# Designing a minibinder for a tryptophan-rich site on a HAD hydrolase

A methionine with several tryptophans for neighbors marks this site on a HAD-superfamily hydrolase (subfamily IA, variant 3) from Nitratidesulfovibrio. A 77-residue minibinder meets it with two helices. All structures and binding outcomes here are computed, and none has been checked by experiment.

Target: MPDVPSHPSSSTHDKVLLFDWGGTLMRSMPRWQGTSAGWTREEAIPHAPETLHCLATGWRMGLASNACESDEDPIRASLDTIGIGNLFEHIFTWRSVGSPKPWGPFWSHVLRNLKVAPARVVMVGDDWMGDVWGARQAGLCGVWFNPHSDEVREREGVRTIHDFRSLPDVLADLGF

Starting binder: QESREEEKKRFMDPEEGEFQESMRKIAAAYRAYMLERGDLSAAEAEEEFREMKREMKEDFREDEEEEFEDEMRRLEQ

Modelled complex:
Amino acid sequence: MPDVPSHPSSSTHDKVLLFDWGGTLMRSMPRWQGTSAGWTREEAIPHAPETLHCLATGWRMGLASNACESDEDPIRASLDTIGIGNLFEHIFTWRSVGSPKPWGPFWSHVLRNLKVAPARVVMVGDDWMGDVWGARQAGLCGVWFNPHSDEVREREGVRTIHDFRSLPDVLADLGF
Amino acid sequence: QESREEEKKRFMDPEEGEFQESMRKIAAAYRAYMLERGDLSAAEAEEEFREMKREMKEDFREDEEEEFEDEMRRLEQ
């Protein structure tokens, strides 16, 4: 038995999708900016659960969130309400990491734990600067989830989706 | 008609807005983070936040200016 695999995980096992949480996988329905307590409803972003389930057969998955008040277990429980909590190998948060996106220490911590080359990791998020630009600064690929307009941003290592159903296609365009 | 400087400003103003909004979200959560970590570390973390924000703004601005120049080159093709 080799001490170290001569082939790390297959190309499908050596690639990782990271997702932001709020605005990307789930959304809340606050009472018009006035309160979050008791009037907030959490629901899946359209098509996100089934898209992630499809991709999970070939991708490792993690959460990369600026949540600073919640531990991993409550967050996973929240993801479980839309059927995806068990897909996430890691839940990286500002709280657990000690640094938020888009700062370098956040990405460094994430990469140390994932143990793959930065170029094998794709960050999917709705915050252009915090998620996508930040990930690119750390050498990751990025997918900007923009459900609010027709704007498309396409650069080296970066694609845009307006609907999660497009995610598999843009991942293929990125060379995955 | 419109100068390259005016075109650049029209490209860059929305990017500045995105930077400020992203930093505002982080700043809004920052007090809870400071309370969790304690008093003197919170003060040092605030100073580090300000310095990191300044450096990041410069990096972000430079990257977006480069993208503007790339777009202008594409339009000239």

Every mutation is made in the binder. Each design is built on, and compared with, the working design, meaning the best one so far.

## The W103 patch and the flanking arginines

The first design changes M to I at position 52, where the methionine on helix 2 rests against target W103. Computed binding goes down. Isoleucine still meets W103, but binder M56 loses target W133, so the branched side chain may disturb nearby packing.

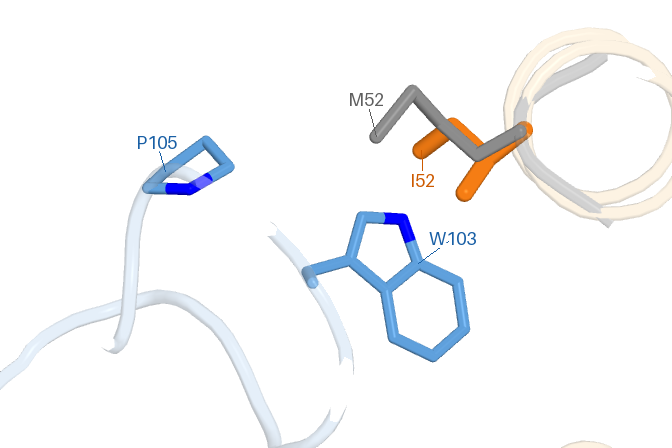
M to I at position 52, with the old side chain gray, the new one orange, and target W103 and P105 blue. In every panel, a dashed line is a polar contact in that particular model; the text counts only contacts that most of the models share.

Next come E to V at position 15 and E to R at position 36, replacing helix 1 glutamates that form salt bridges with target R153 and R95, respectively. The pair is predicted to be harmless, but brings no gain and is not kept. Valine finds no stable partner, and arginine only grazes target C68 and E69. Neither bridge appears essential.

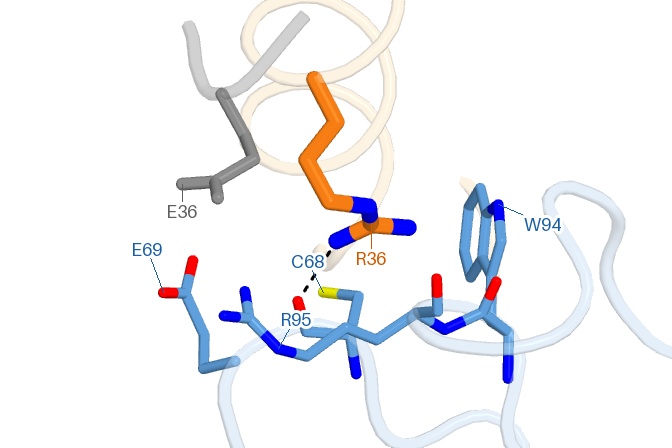
E to R at position 36, near target C68, E69, W94 and R95.

F to H at position 49 alters another helix 2 contact with target W103. This design underperforms in silico. Histidine holds no lasting contact, probably because its smaller, more polar ring is a poorer partner for tryptophan.

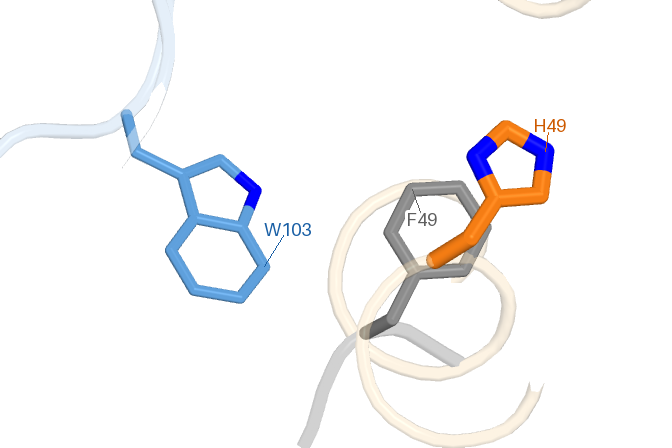
F to H at position 49, beside target W103.

F to W at position 19, which lies against target M129, is combined with E to R at position 36, the partner of target R95. Computed binding drops sharply. Tryptophan still touches M129, while arginine bonds to target E69 and the C68 backbone but sits near the positive R95. Since this arginine was tolerated earlier, the bulky tryptophan is the likelier culprit, though it is not tested alone.

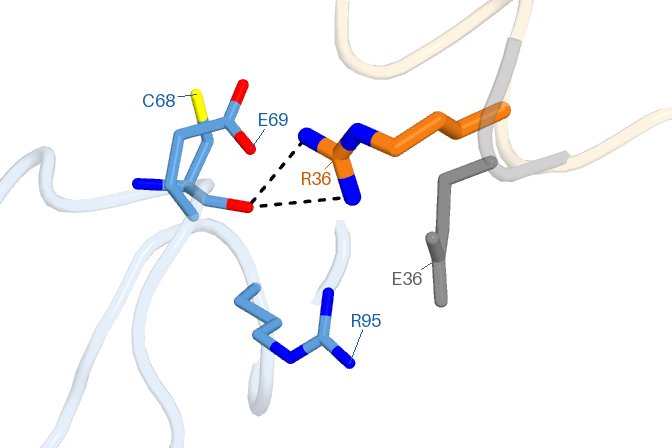
E to R at position 36, with target C68, E69 and R95.

E to K at position 67 reverses a charge that pairs with target R155. The mutation is predicted to be harmful. Lysine puts a positive charge beside that arginine, making repulsion a reasonable explanation. Several helix 1 contacts also disappear.

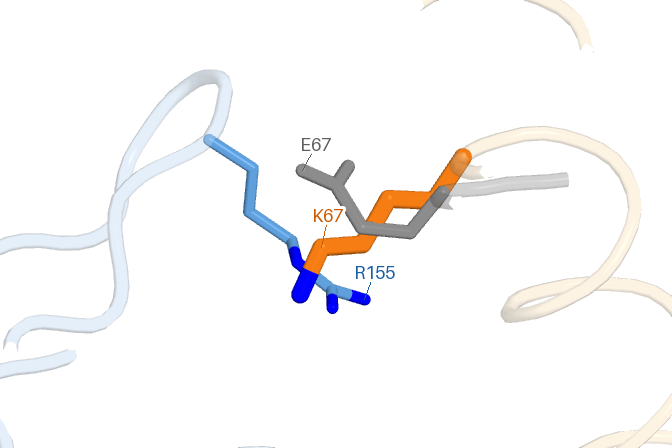
E to K at position 67, next to target R155.

E to D at position 15 shortens the side chain that bridges to target R153. The result is expected to be a weaker binder. Aspartate has no steady partner, and binder S22 loses its hydrogen bond to target D127. The valine design lost both interactions without penalty, so the cost may lie in keeping a charge that pairs with nothing.

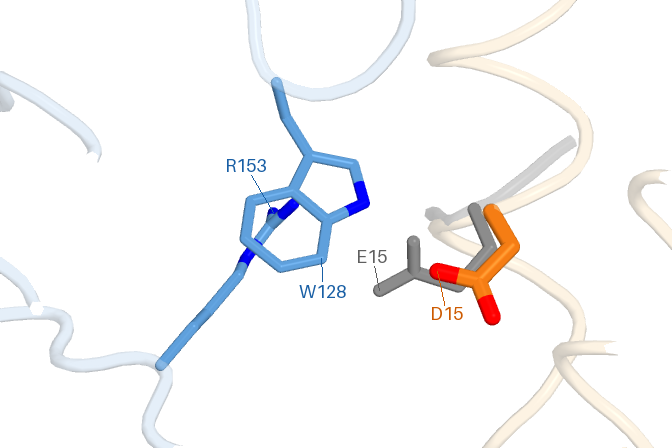
E to D at position 15, near target W128 and R153.

## Helix 1, from the W94 contact to the E151 loop

Still on the starting sequence, M to L at position 23 comes with I to Q at position 26. The methionine contacts target P102 and M129, and the isoleucine contacts target W94. The design underperforms badly in silico. The binder cannot be placed reliably, leaving no new contacts to interpret. A polar glutamine may disrupt this hydrophobic stretch, but the leucine could also contribute.

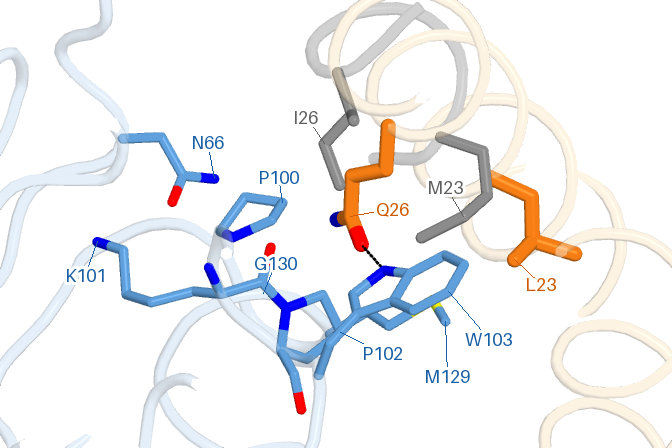
M to L at position 23 and I to Q at position 26, with target residues including P102, W103 and M129.

P to R at position 14 replaces a proline that has no regular contact with the target. Computed binding goes up, and this becomes the working design. Arginine forms a salt bridge with target E151, which apparently outweighs its closeness to target R153. Removing proline may also steady the helix.

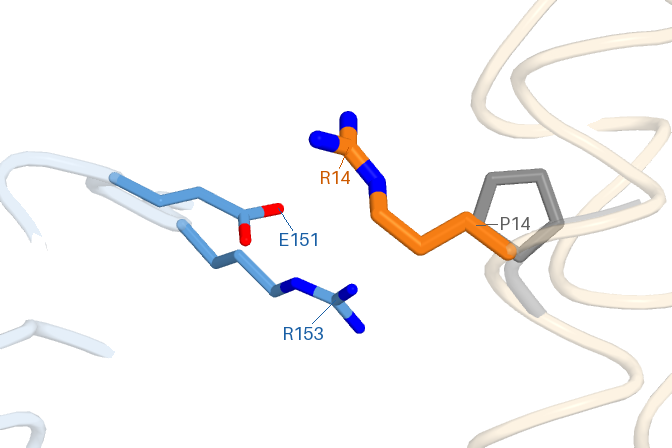
P to R at position 14, beside target E151 and R153.

E to M at position 15 and E to N at position 67 remove two acids, one bridging to target R153 and the other leaning on target R155. This outperforms the working design in silico, and both mutations carry forward. Methionine now lies against target W128, while asparagine stays on R155. A long hydrophobic side chain plausibly reaches a surface that valine and aspartate miss, and asparagine avoids lysine's repulsion, but their contributions cannot be separated.

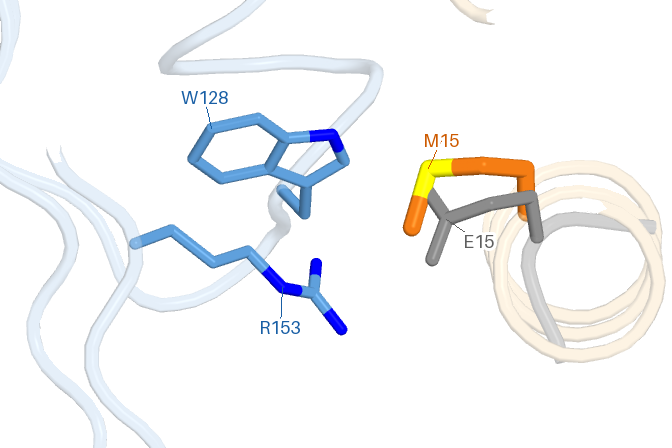
E to M at position 15, with target W128 and R153.

## Around M129, W133 and D127

M to F at position 56 and F to W at position 60 enlarge two helix 2 residues. Both touch target M129 and W133, with position 56 also reaching target P102 and W103, and position 60 target W128. The pair is predicted to be very harmful. The new rings keep those partners, but binder M15 and E18 lose W128, and binder K25 loses a salt bridge to target D127. The added bulk may push helix 1 out of place.

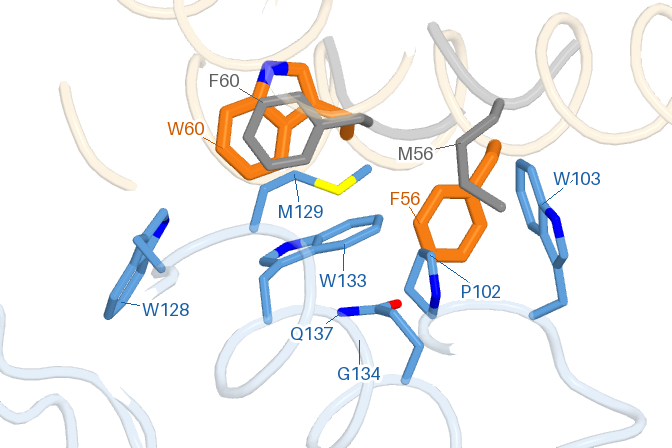
M to F at position 56 and F to W at position 60, among target P102, W103, W128, M129 and W133.

F to L at position 60 trims the residue spanning target W128, M129 and W133. Computed binding falls. Leucine retains the latter two but loses W128, as do binder M15 and E18. Together with the previous design, this suggests that phenylalanine is about the size this spot accommodates.

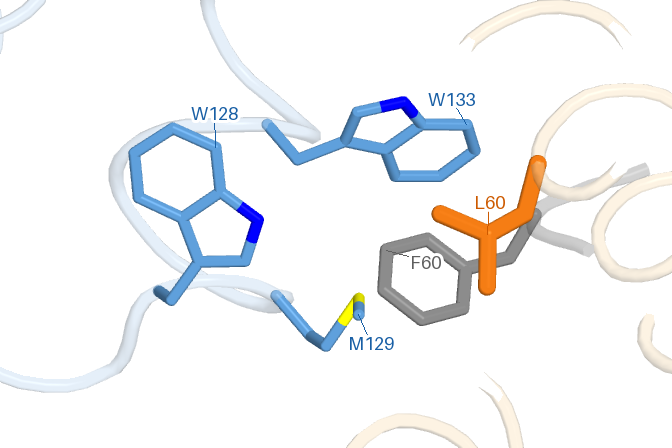
F to L at position 60, with target W128, M129 and W133.

S to D at position 22 is paired with E to D at position 64. The serine hydrogen-bonds to target D127 and touches target M129, while the glutamate bridges to target R155. This is expected to be a much weaker binder, and no dependable bound arrangement emerges. An aspartate facing D127 could be repelled, and the shorter acid at 64 might fall short of R155, but both ideas are conjecture.

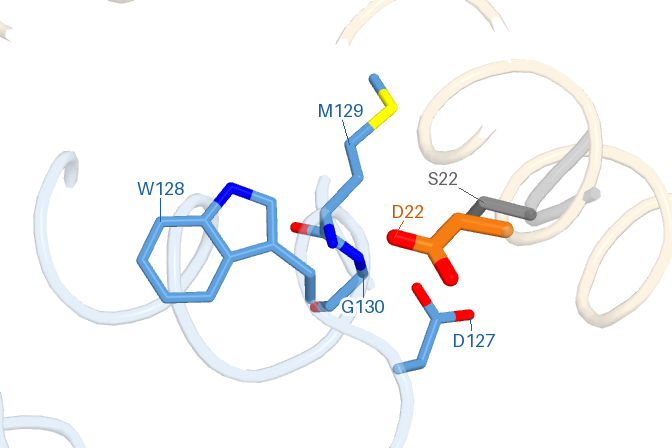
S to D at position 22, overlaid on the working design's pose, near target D127, W128, M129 and G130.

Another design changes S to T at position 22, again opposite target D127 and M129, and D to V at position 59, where aspartate only brushes target W133. The combination is predicted to be helpful, and both join the working design. Threonine preserves the serine's interactions and adds packing against D127, while valine settles onto W133. Either added nonpolar surface could explain the gain, which comes despite binder F60 losing target W128.

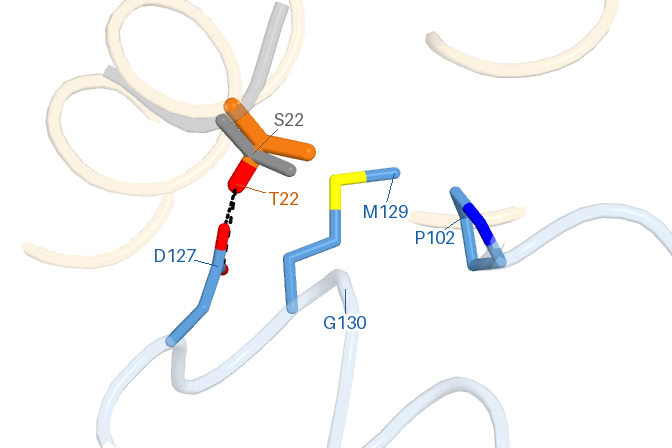
S to T at position 22, with target P102, D127, M129 and G130.

## The W94 patch and the middle of helix 2

Y to K at position 33 replaces a ring lying on target W94. It comes with M to F at position 56, which contacts target P102, W103, M129 and W133. The design underperforms in silico. Lysine still reaches W94, but phenylalanine misses P102, and binder D63 and E64 stop packing against W133. Both designs with phenylalanine at 56 fare worse, hinting that methionine's flexibility matters.

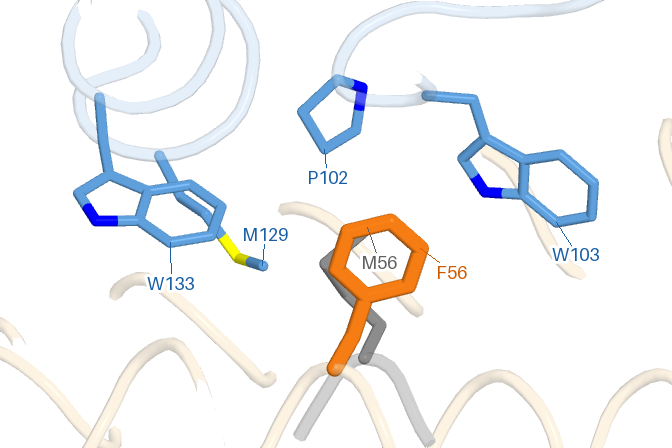
M to F at position 56, among target P102, W103, M129 and W133.

Y to K at position 33 is then joined by A to G at position 29, where both original residues touch target W94. Computed binding is essentially unchanged, and neither mutation is kept. Lysine maintains the contact, while glycine only skims target C68 and W94. This tolerance points toward position 56 as the source of the preceding loss.

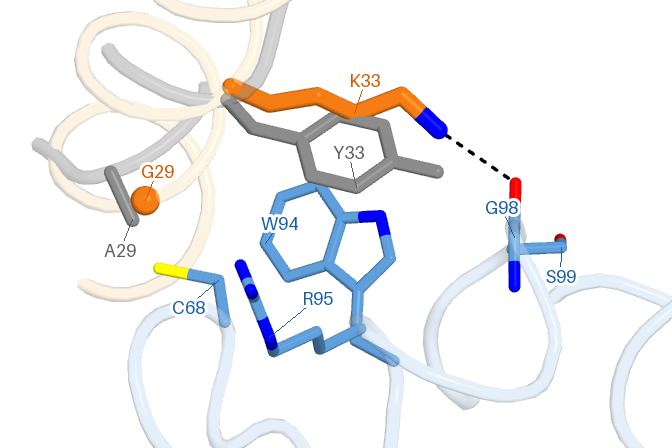
Y to K at position 33 and A to G at position 29, near target C68, W94, R95 and G98.

I to N at position 26 and Y to K at position 30 also replace residues on target W94, with the isoleucine now touching target W103 too. Computed binding goes down steeply. Both newcomers meet W94, and asparagine hydrogen-bonds to target N66 and the K101 backbone, but it loses W103. Binder Y33 also leaves W94, and binder E36 loses target R95. The hydrogen bonds probably cannot repay the lost hydrophobic packing, although neither mutation is isolated.

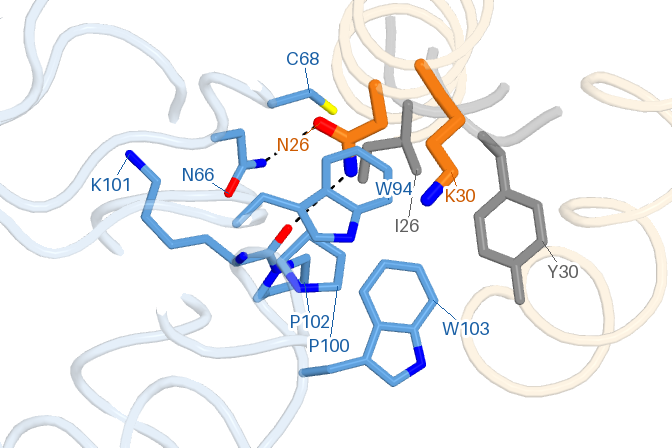
I to N at position 26 and Y to K at position 30, with target N66, W94, K101 and W103.

E to Q at position 51 neutralizes a helix 2 residue with no persistent target contact. It is predicted to be harmless but no improvement, so the glutamate stays. Glutamine finds no partner either, which likely explains the indifference.

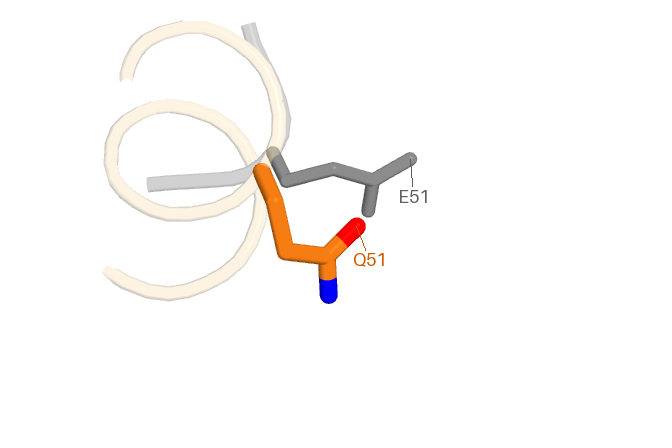
E to Q at position 51, with no target residue near enough to draw.

## The interface as a whole

The best design carries R14, M15, T22, V59 and N67. It far outperforms the start in silico, and its interface is modeled with confidence.

Final binder: QESREEEKKRFMDRMEGEFQETMRKIAAAYRAYMLERGDLSAAEAEEEFREMKREMKEVFREDEEENFEDEMRRLEQ

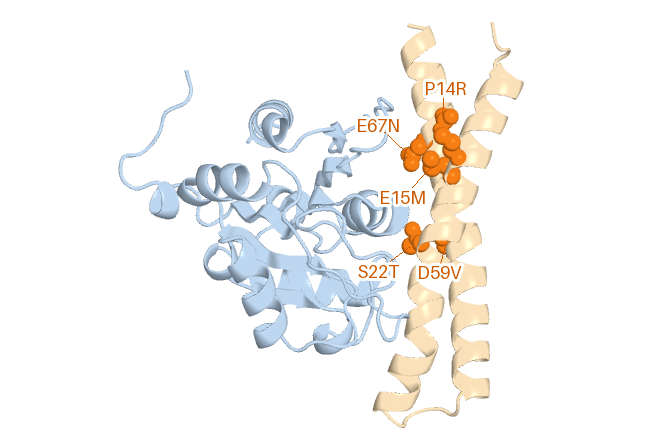
The final complex, with the target pale blue, the binder pale orange, and side chains that differ from the start as orange spheres.

The predictions favor a closely fitted hydrophobic center. Binder F19, M23, M56 and F60 surround target M129. Binder I26 and Y30 cover target W94, binder M52 meets target W103, and binder V59 meets target W133. Phenylalanine is also preferred to histidine at 49, whereas positions 29, 33 and 51 look more forgiving.

Around that center, they favor a small hydroxyl side chain at 22 for target D127, arginine at 14 for target E151, a long nonpolar residue at 15 for target W128, and a neutral one at 67 beside target R155. Of these, only the arginine is tested alone. Binder E18, K25, D63 and E64 supply further polar links to target R153, D127, Q137 and R155, respectively.

The predictions argue against lysine at 67, aspartate at 15, isoleucine at 52 and leucine at 60. On the less direct evidence of paired mutations, they also discourage larger rings at 19, 56 and 60, an acid at 22, and polar replacements at 26 and 30.